Changing a nanobody against a Haloarcula PadR family regulator

The target is a PadR family transcriptional regulator from an unclassified Haloarcula.

Target sequence: MPSQRELLLMLFEESEQHKIEGRTRLQKLVFLVQQLWDQSDSEVFNFEPYDYGPFSADILHELDHMEEDGLIEEQVTRLPKGKKYTYTLTDQGEQYLSETSDVSDGEIGSVVQRVISQFDSMPISRLLEYVYNKFPDYTVNSKL

Starting nanobody, numbered sequentially along the chain: EVQLVESGGGLVQAGGSLRLSCVASGIDLIYYTMAWYRQPPGNERDWVATIFARRIKYADSVKGRFTVSRDNAKNTLYLQMNSLEPEDTATYYCWDEDNEIWGQGTLVTVSS

Modelled complex:
Amino acid sequence: MPSQRELLLMLFEESEQHKIEGRTRLQKLVFLVQQLWDQSDSEVFNFEPYDYGPFSADILHELDHMEEDGLIEEQVTRLPKGKKYTYTLTDQGEQYLSETSDVSDGEIGSVVQRVISQFDSMPISRLLEYVYNKFPDYTVNSKL
Amino acid sequence: EVQLVESGGGLVQAGGSLRLSCVASGIDLIYYTMAWYRQPPGNERDWVATIFARRIKYADSVKGRFTVSRDNAKNTLYLQMNSLEPEDTATYYCWDEDNEIWGQGTLVTVSS
């Protein structure tokens, strides 16, 4: 079972340019890795139904800690209707993952690769549509 | 092109077991809702089981006797059939519910 930090670092390492654009996208990618990983009654992050589907506040808390430790960089872009957060893996974060984790070589690493390959390039609207259609229990509080 | 190819059917005595396979190409099974259906001779196709991620559902007639599983490395769906009865005689089909693709089927004959 990877730690919360290890799971997030694996996602960033597998992503194109080691970058994930948007908190909503990041939330859904982590959710999909956990749901499509057949292994378990245990979850790395606890997800709850929220305004835009499954959400875990612990992801945001861990991202803050990882940025404080220099493992990722956060870029904030102002938009007419809010903010967009972009997260990029640093060289230090990549080295941290390579030195501290052997779980990336297991089944979870394969699931991370598959989720990134399938979903990271989708427009966010298509990713949300997939999540809502396949995981209806997480739509009870949706504003969509 | 998406293709589903079933195999593992054959003749078996009542009380016996068989394992069917459905090998997918052109898609990765983990993203889609997959199902097994069967068509008894002279009858319509009946739903047997459905699987998506960790969620599996079975028809009442097969609960406790049939088990669906998936091997993600081989992109293969399985149907383990135990305690087979003559009423289980049918052509068994793999179905991709999201892409609406049928396999060609594999015949299972259960003799009394």

All structures and binding effects here are predicted by a model, not measured in experiments.

1. In CDR2, A53 grazes target Q35, L36 and D38, while R54 hydrogen-bonds to the target backbone at Q34, W37 and S40. What does A53P/R54T do? Prediction: It strongly destabilizes the complex, and the nanobody cannot be placed reliably. Threonine probably lacks arginine's reach, and proline may distort the loop.

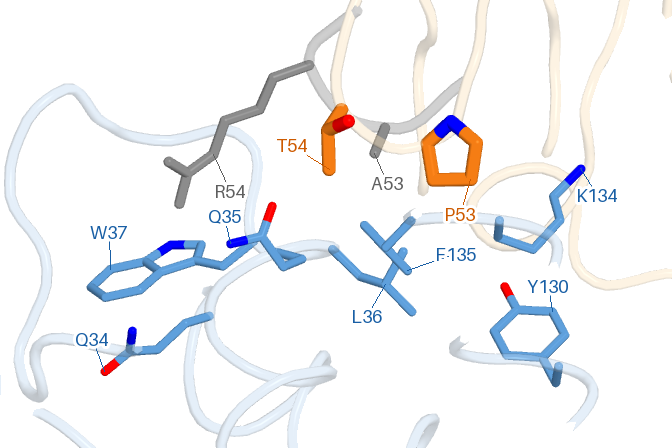
A53P/R54T overlaid on the parent pose near target Q34–W37, with old side chains gray, new ones orange and target residues blue. Only one of the repeated predictions is pictured each time, with dashes for its possible hydrogen bonds; the description keeps to bonds found in a majority of the models.

2. In CDR1, I30 rests on target R114. Y31 lies against target L36, Q118 and F119 and hydrogen-bonds with R114 and Y130. How does I30G/Y31R fare? Prediction: It scores far below the parent sequence, with no dependable binding mode. Glycine gives up packing, and arginine likely brings unwelcome charge to a partly nonpolar patch.

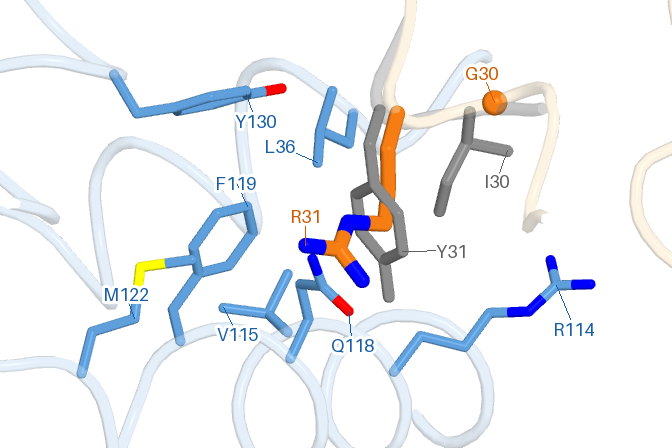
I30G/Y31R overlaid on the parent pose near target L36, R114, Q118 and F119.

3. In CDR1, D28 forms a salt bridge with target R114, and Y32 brushes target K134. What follows from D28S/Y32I? Prediction: The pair is tolerated, scoring about level, but is not kept. S28 and I32 only graze those partners, and binder R54 loses its bond to target W37. The salt bridge seems dispensable here.

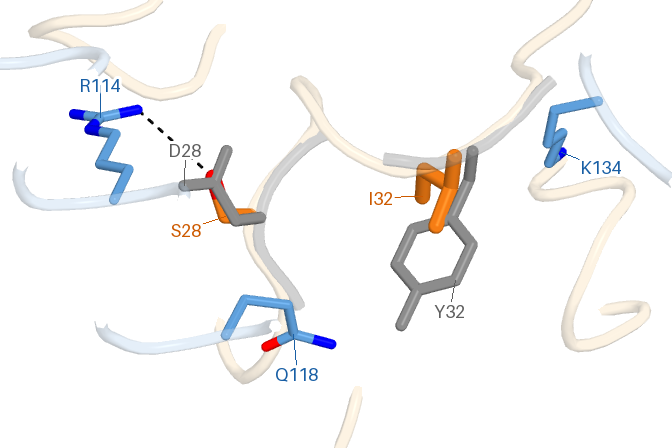
D28S/Y32I beside target R114, Q118 and K134.

4. Binder I30 leans on target R114, and Y31 on target L36, Q118 and F119. What about I30L/Y31I? Prediction: Predicted affinity is higher, and this becomes the parent sequence. L30 covers both target L36 and R114. I31 sits against target Q118, F119 and Y130, keeping its backbone bond to Y130. Better nonpolar fit may outweigh the lost hydrogen bond to R114.

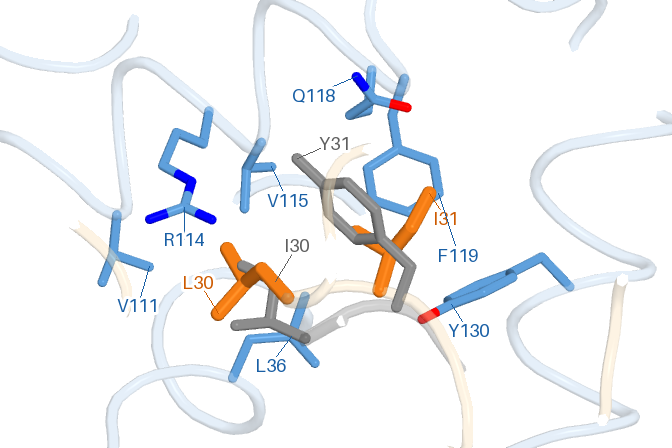
I30L/Y31I among target L36, R114, Q118, F119 and Y130.

5. F52 in CDR2 nestles against target L36, K134 and F135, and D98 in CDR3 pairs with K134's charge. How does F52Y/D98F compare? Prediction: It is much less likely to bind, by the model, and its placement is uncertain. Losing the acid, crowding the site with a hydroxyl, or both could be responsible.

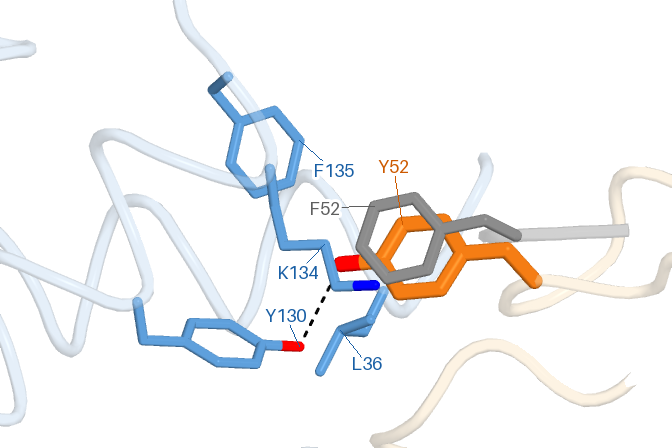
F52Y with target L36, Y130, K134 and F135.

6. L29 in CDR1 has no lasting target contact. R54 now lies along target D38 and S40 and bonds to the Q39 backbone. What does L29F/R54P bring? Prediction: It is very damaging. F29 makes no lasting contact either, P54 only skims the target, and binder R55 trades its bond to target K134 for one to Q35. Proline cannot donate hydrogen bonds, which probably contributes.

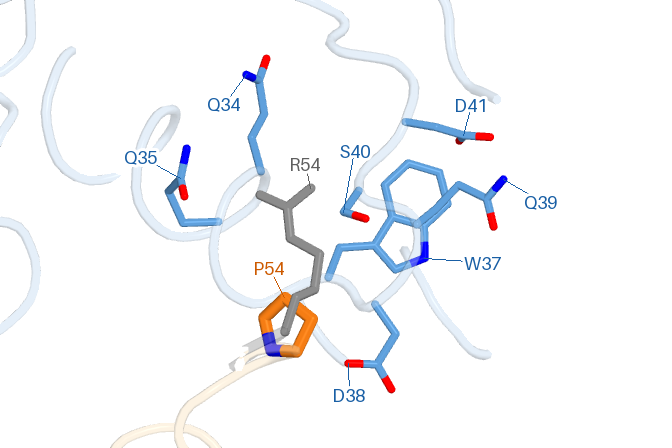
R54P beside target Q35 and D38–S40.

7. Binder I31 contacts target Q118, F119 and Y130, and F52 contacts target L36, K134 and F135. What is the effect of I31D/F52I? Prediction: The complex is greatly destabilized, with no trustworthy arrangement. Burying an acid against target F119 is probably costly, and isoleucine lacks the ring's broad face.

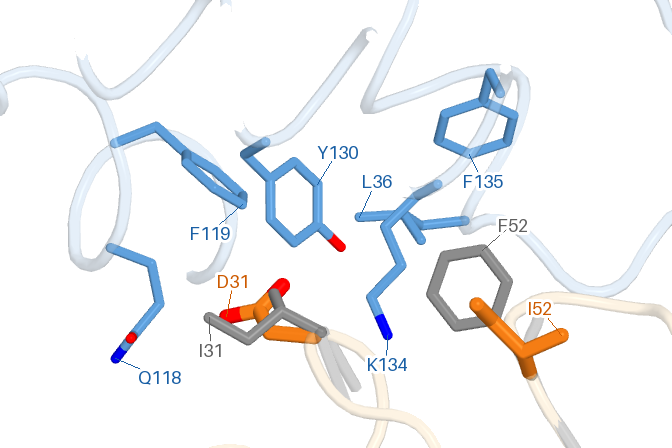
I31D/F52I overlaid on the parent pose near target L36, F119, Y130 and F135.

8. Binder Y32 lightly touches target Q118 and K134, while F52 sits against target L36, K134 and F135. Where does Y32N/F52N land? Prediction: It scores far below the parent sequence and finds no convincing fit. Since Y32 was replaceable in step 3, the small polar residue at 52 is the likelier cause.

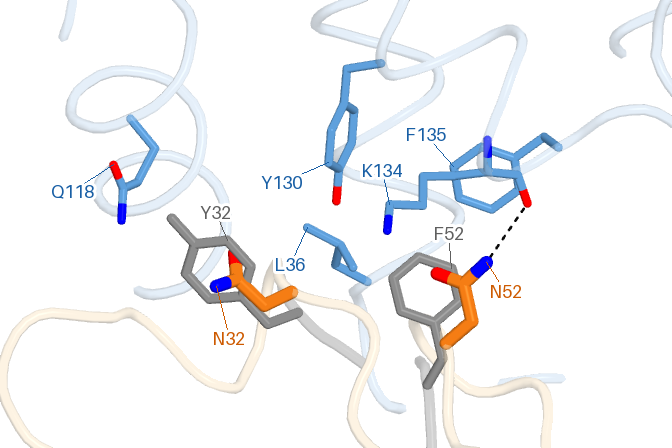
Y32N/F52N near target L36, Q118, K134 and F135.

9. R55 in CDR2 bonds to the backbone of target K134, whose side chain pairs with binder D98. What happens with R55H/D98T? Prediction: Predicted affinity is much lower, and the modelled position is unreliable. Histidine is shorter and threonine uncharged, so both holds on the lysine are probably lost.

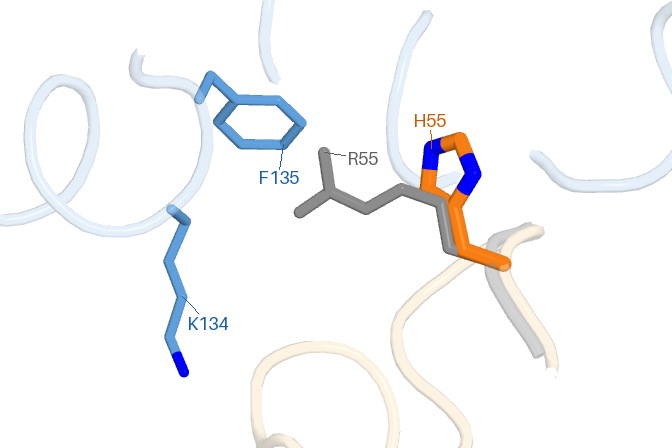
R55H beside target K134 and F135.

10. Binder Y32 skims target Q118 and K134, and E100 in CDR3 has no persistent target contact. How does Y32L/E100K do? Prediction: The pair is advantageous and joins the parent sequence. L32 only grazes target K134 and K100 has no steady partner, so contacts do not explain the gain. A less negative nanobody might suit this acidic target.

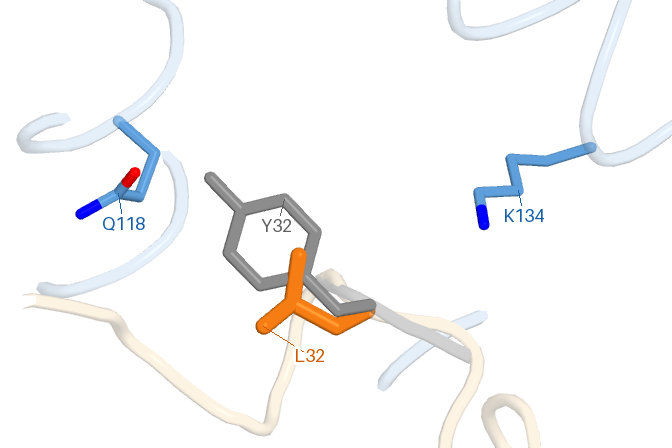
Y32L near target Q118 and K134.

11. Binder I31 rests on target Q118 and F119, and L32 brushes target K134. What comes of I31F/L32Y? Prediction: Predicted affinity is essentially unchanged, and the parent sequence stays. F31 additionally reaches target L36, R114 and V115, while Y32 remains peripheral. Binder R54 gains a salt bridge to target E43 but loses its W37 bond. A ring fits at 31, though more contact brings no net gain.

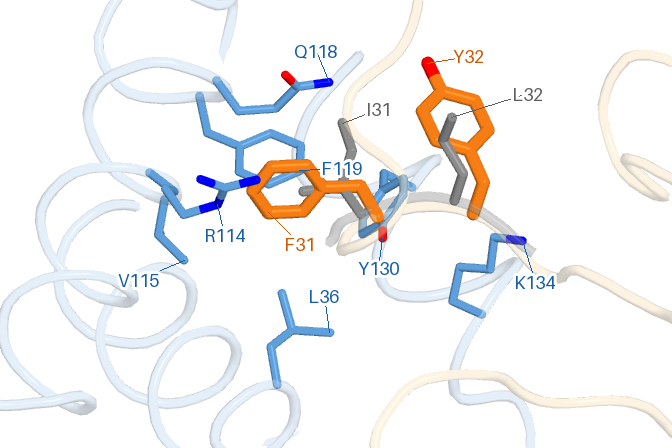
I31F/L32Y among target L36, R114, V115, Q118, F119 and K134.

12. T33 in CDR1 hydrogen-bonds to target K134, while binder K100 has no regular partner. What does T33I/K100E do? Prediction: It is far less likely to bind, by the model. I33 presses against the lysine but cannot accept its hydrogen bond, and E100 stays unengaged. The missing hydroxyl may matter, but the pair also undoes part of step 10.

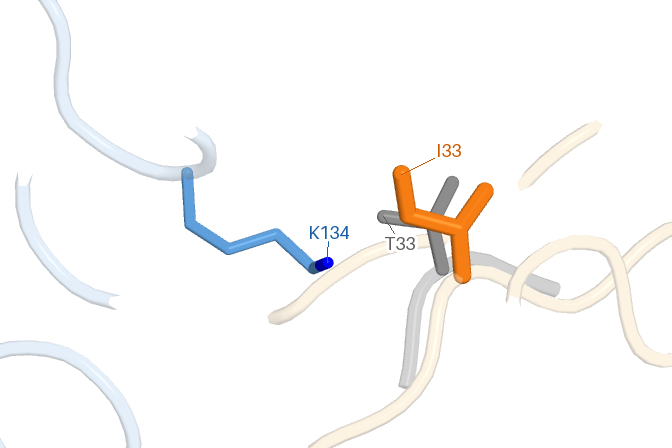
T33I beside target K134.

13. Binder D28 pairs with target R114, and F52 spans target L36, K134 and F135. How does D28V/F52I compare? Prediction: Predicted affinity is far lower. V28 just grazes target Q118, I52 retains only K134, and binder A53 shifts from target L36 to F135. Given step 3, losing the ring probably matters more than losing the salt bridge.

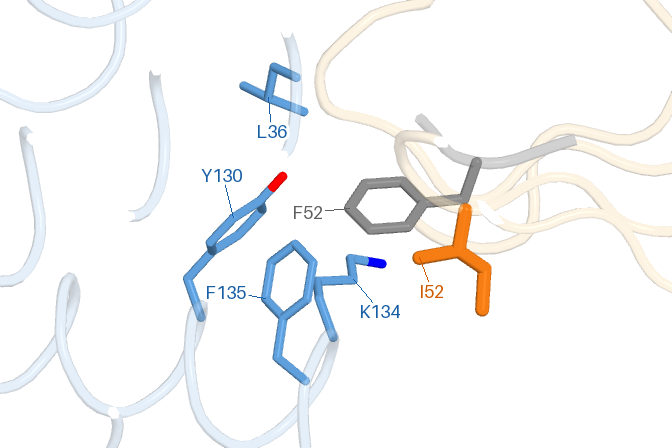
F52I with target L36, Y130, K134 and F135.

14. Binder A53 sits on target L36, while R54 bonds to the target backbone at Q34 and W37 and lies against D38. What about A53L/R54L? Prediction: The pair is highly damaging. L53 adds contact with target F135, but L54 keeps only D38. Binder F52 leaves target L36, and framework R70 loses its salt bridge to D38. Added bulk and lost hydrogen bonds may together displace CDR2.

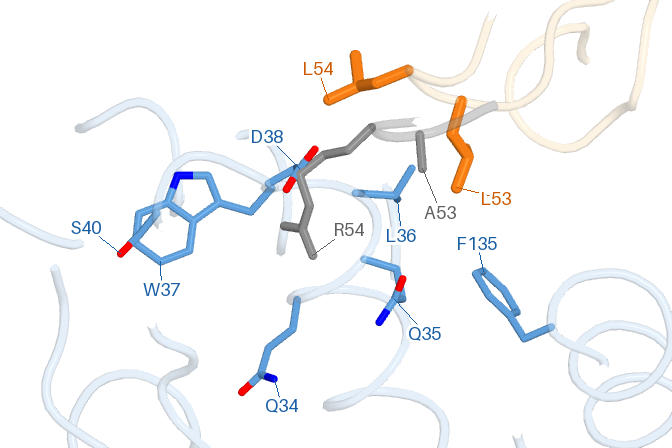
A53L/R54L near target Q34–D38 and F135.

15. Binder L30 covers target L36 and R114, and F52 meets target L36, K134 and F135. What results from L30W/F52Q? Prediction: It scores well below the parent sequence, a large loss. W30 adds target V115, but Q52 keeps only K134, and binder A53 again slides from target L36 to F135. Extra CDR1 contact apparently cannot replace the ring at 52.

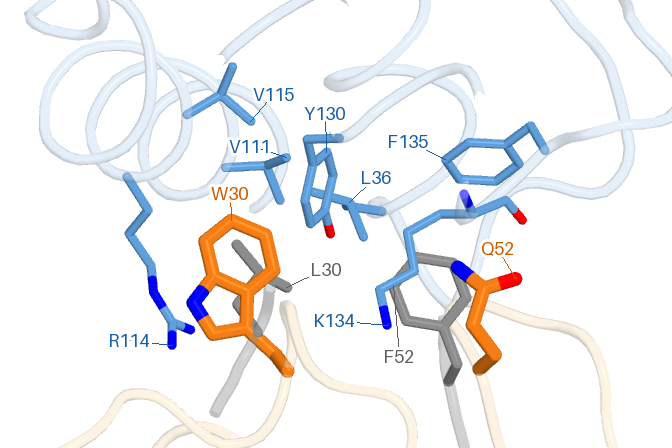
L30W/F52Q near target L36, R114, V115, K134 and F135.

16. Binder D28 is salt-bridged to target R114, and R55 bonds to the target K134 backbone. How does D28M/R55H fare? Prediction: Predicted affinity is lower, though the drop is less severe than in step 9. M28 lies against target R114 and Q118, while H55 has no stable contact. The new packing seems not to repay the lost polar interactions.

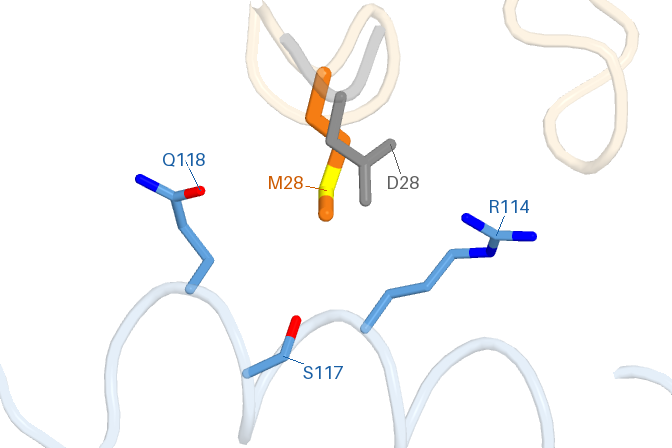
D28M beside target R114, S117 and Q118.

17. Binder D28 and D98 form salt bridges with target R114 and K134, respectively. What does D28Y/D98G do? Prediction: It sharply destabilizes the complex. Y28 rests on target R114, and G98 loses touch with the target. Because step 3 tolerated losing the first bridge, the second is the stronger suspect.

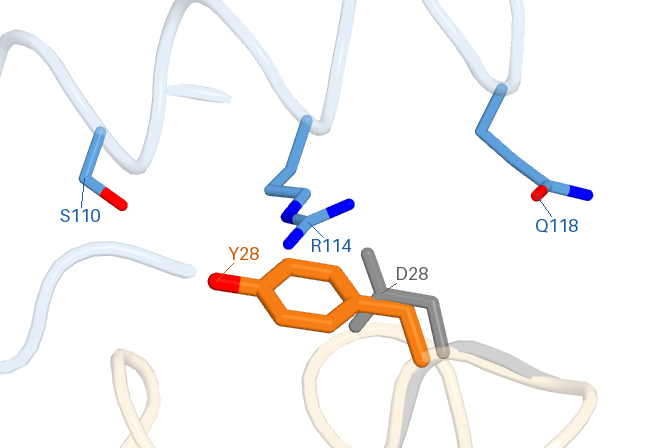
D28Y beside target S110, R114 and Q118.

18. Binder D28 pairs with target R114, and A53 touches target L36. Where does D28P/A53L land? Prediction: It is much less likely to bind, by the model. P28 meets target Q118 and L53 adds F135, but binder L30 leaves target R114 and F52 leaves L36. Binder R54 swaps its bond to target Q34 for interactions with D38. As in step 14, leucine at 53 may crowd out F52.

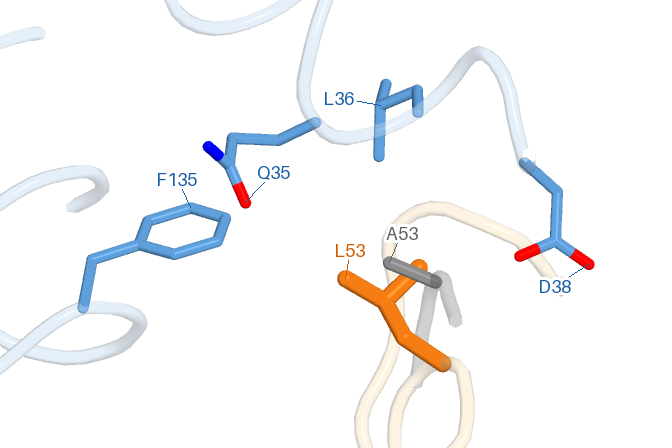
A53L near target Q35, L36, D38 and F135.

The best design comes from step 10 and carries I30L/Y31I/Y32L/E100K. It scores far above the starting nanobody, with a confidently modelled interface.

Final sequence: EVQLVESGGGLVQAGGSLRLSCVASGIDLLILTMAWYRQPPGNERDWVATIFARRIKYADSVKGRFTVSRDNAKNTLYLQMNSLEPEDTATYYCWDEDNKIWGQGTLVTVSS

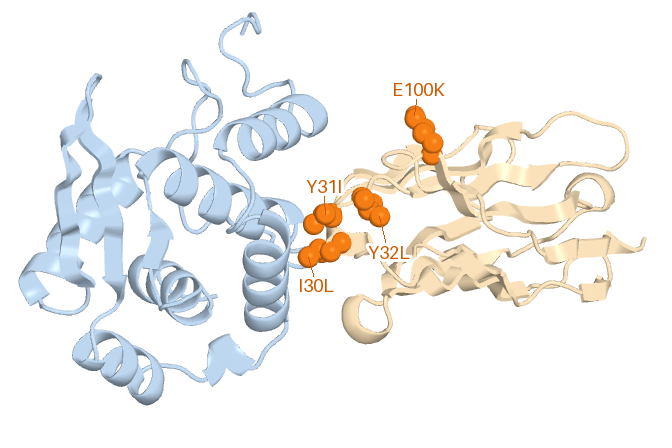
The final complex, with the target pale blue, the nanobody pale orange and side chains that differ from the start as orange spheres.

Changes always came in pairs, so what the target wants at each position is an inference. The predictions favor nonpolar side chains at binder 30 and 31, against the target's helical L36, R114, Q118 and F119: leucine at 30, and isoleucine or perhaps phenylalanine at 31. They favor phenylalanine at 52 against target L36, K134 and F135, with a small alanine at 53.

Around this core, they favor keeping binder T33, R55 and D98 as polar partners for target K134, and R54 for the backbone around target W37. Framework R70 and N72, never varied, add modelled links to target D38 and R114. Binder positions 28 and 32 look more flexible, and L32 with K100 is favored for reasons the contacts leave open.

The predictions argue against charge at binder 31, bulk or proline at 53, replacing F52, and giving up the hydrogen bonds or salt bridge at 33, 54, 55 and 98 in exchange for more packing.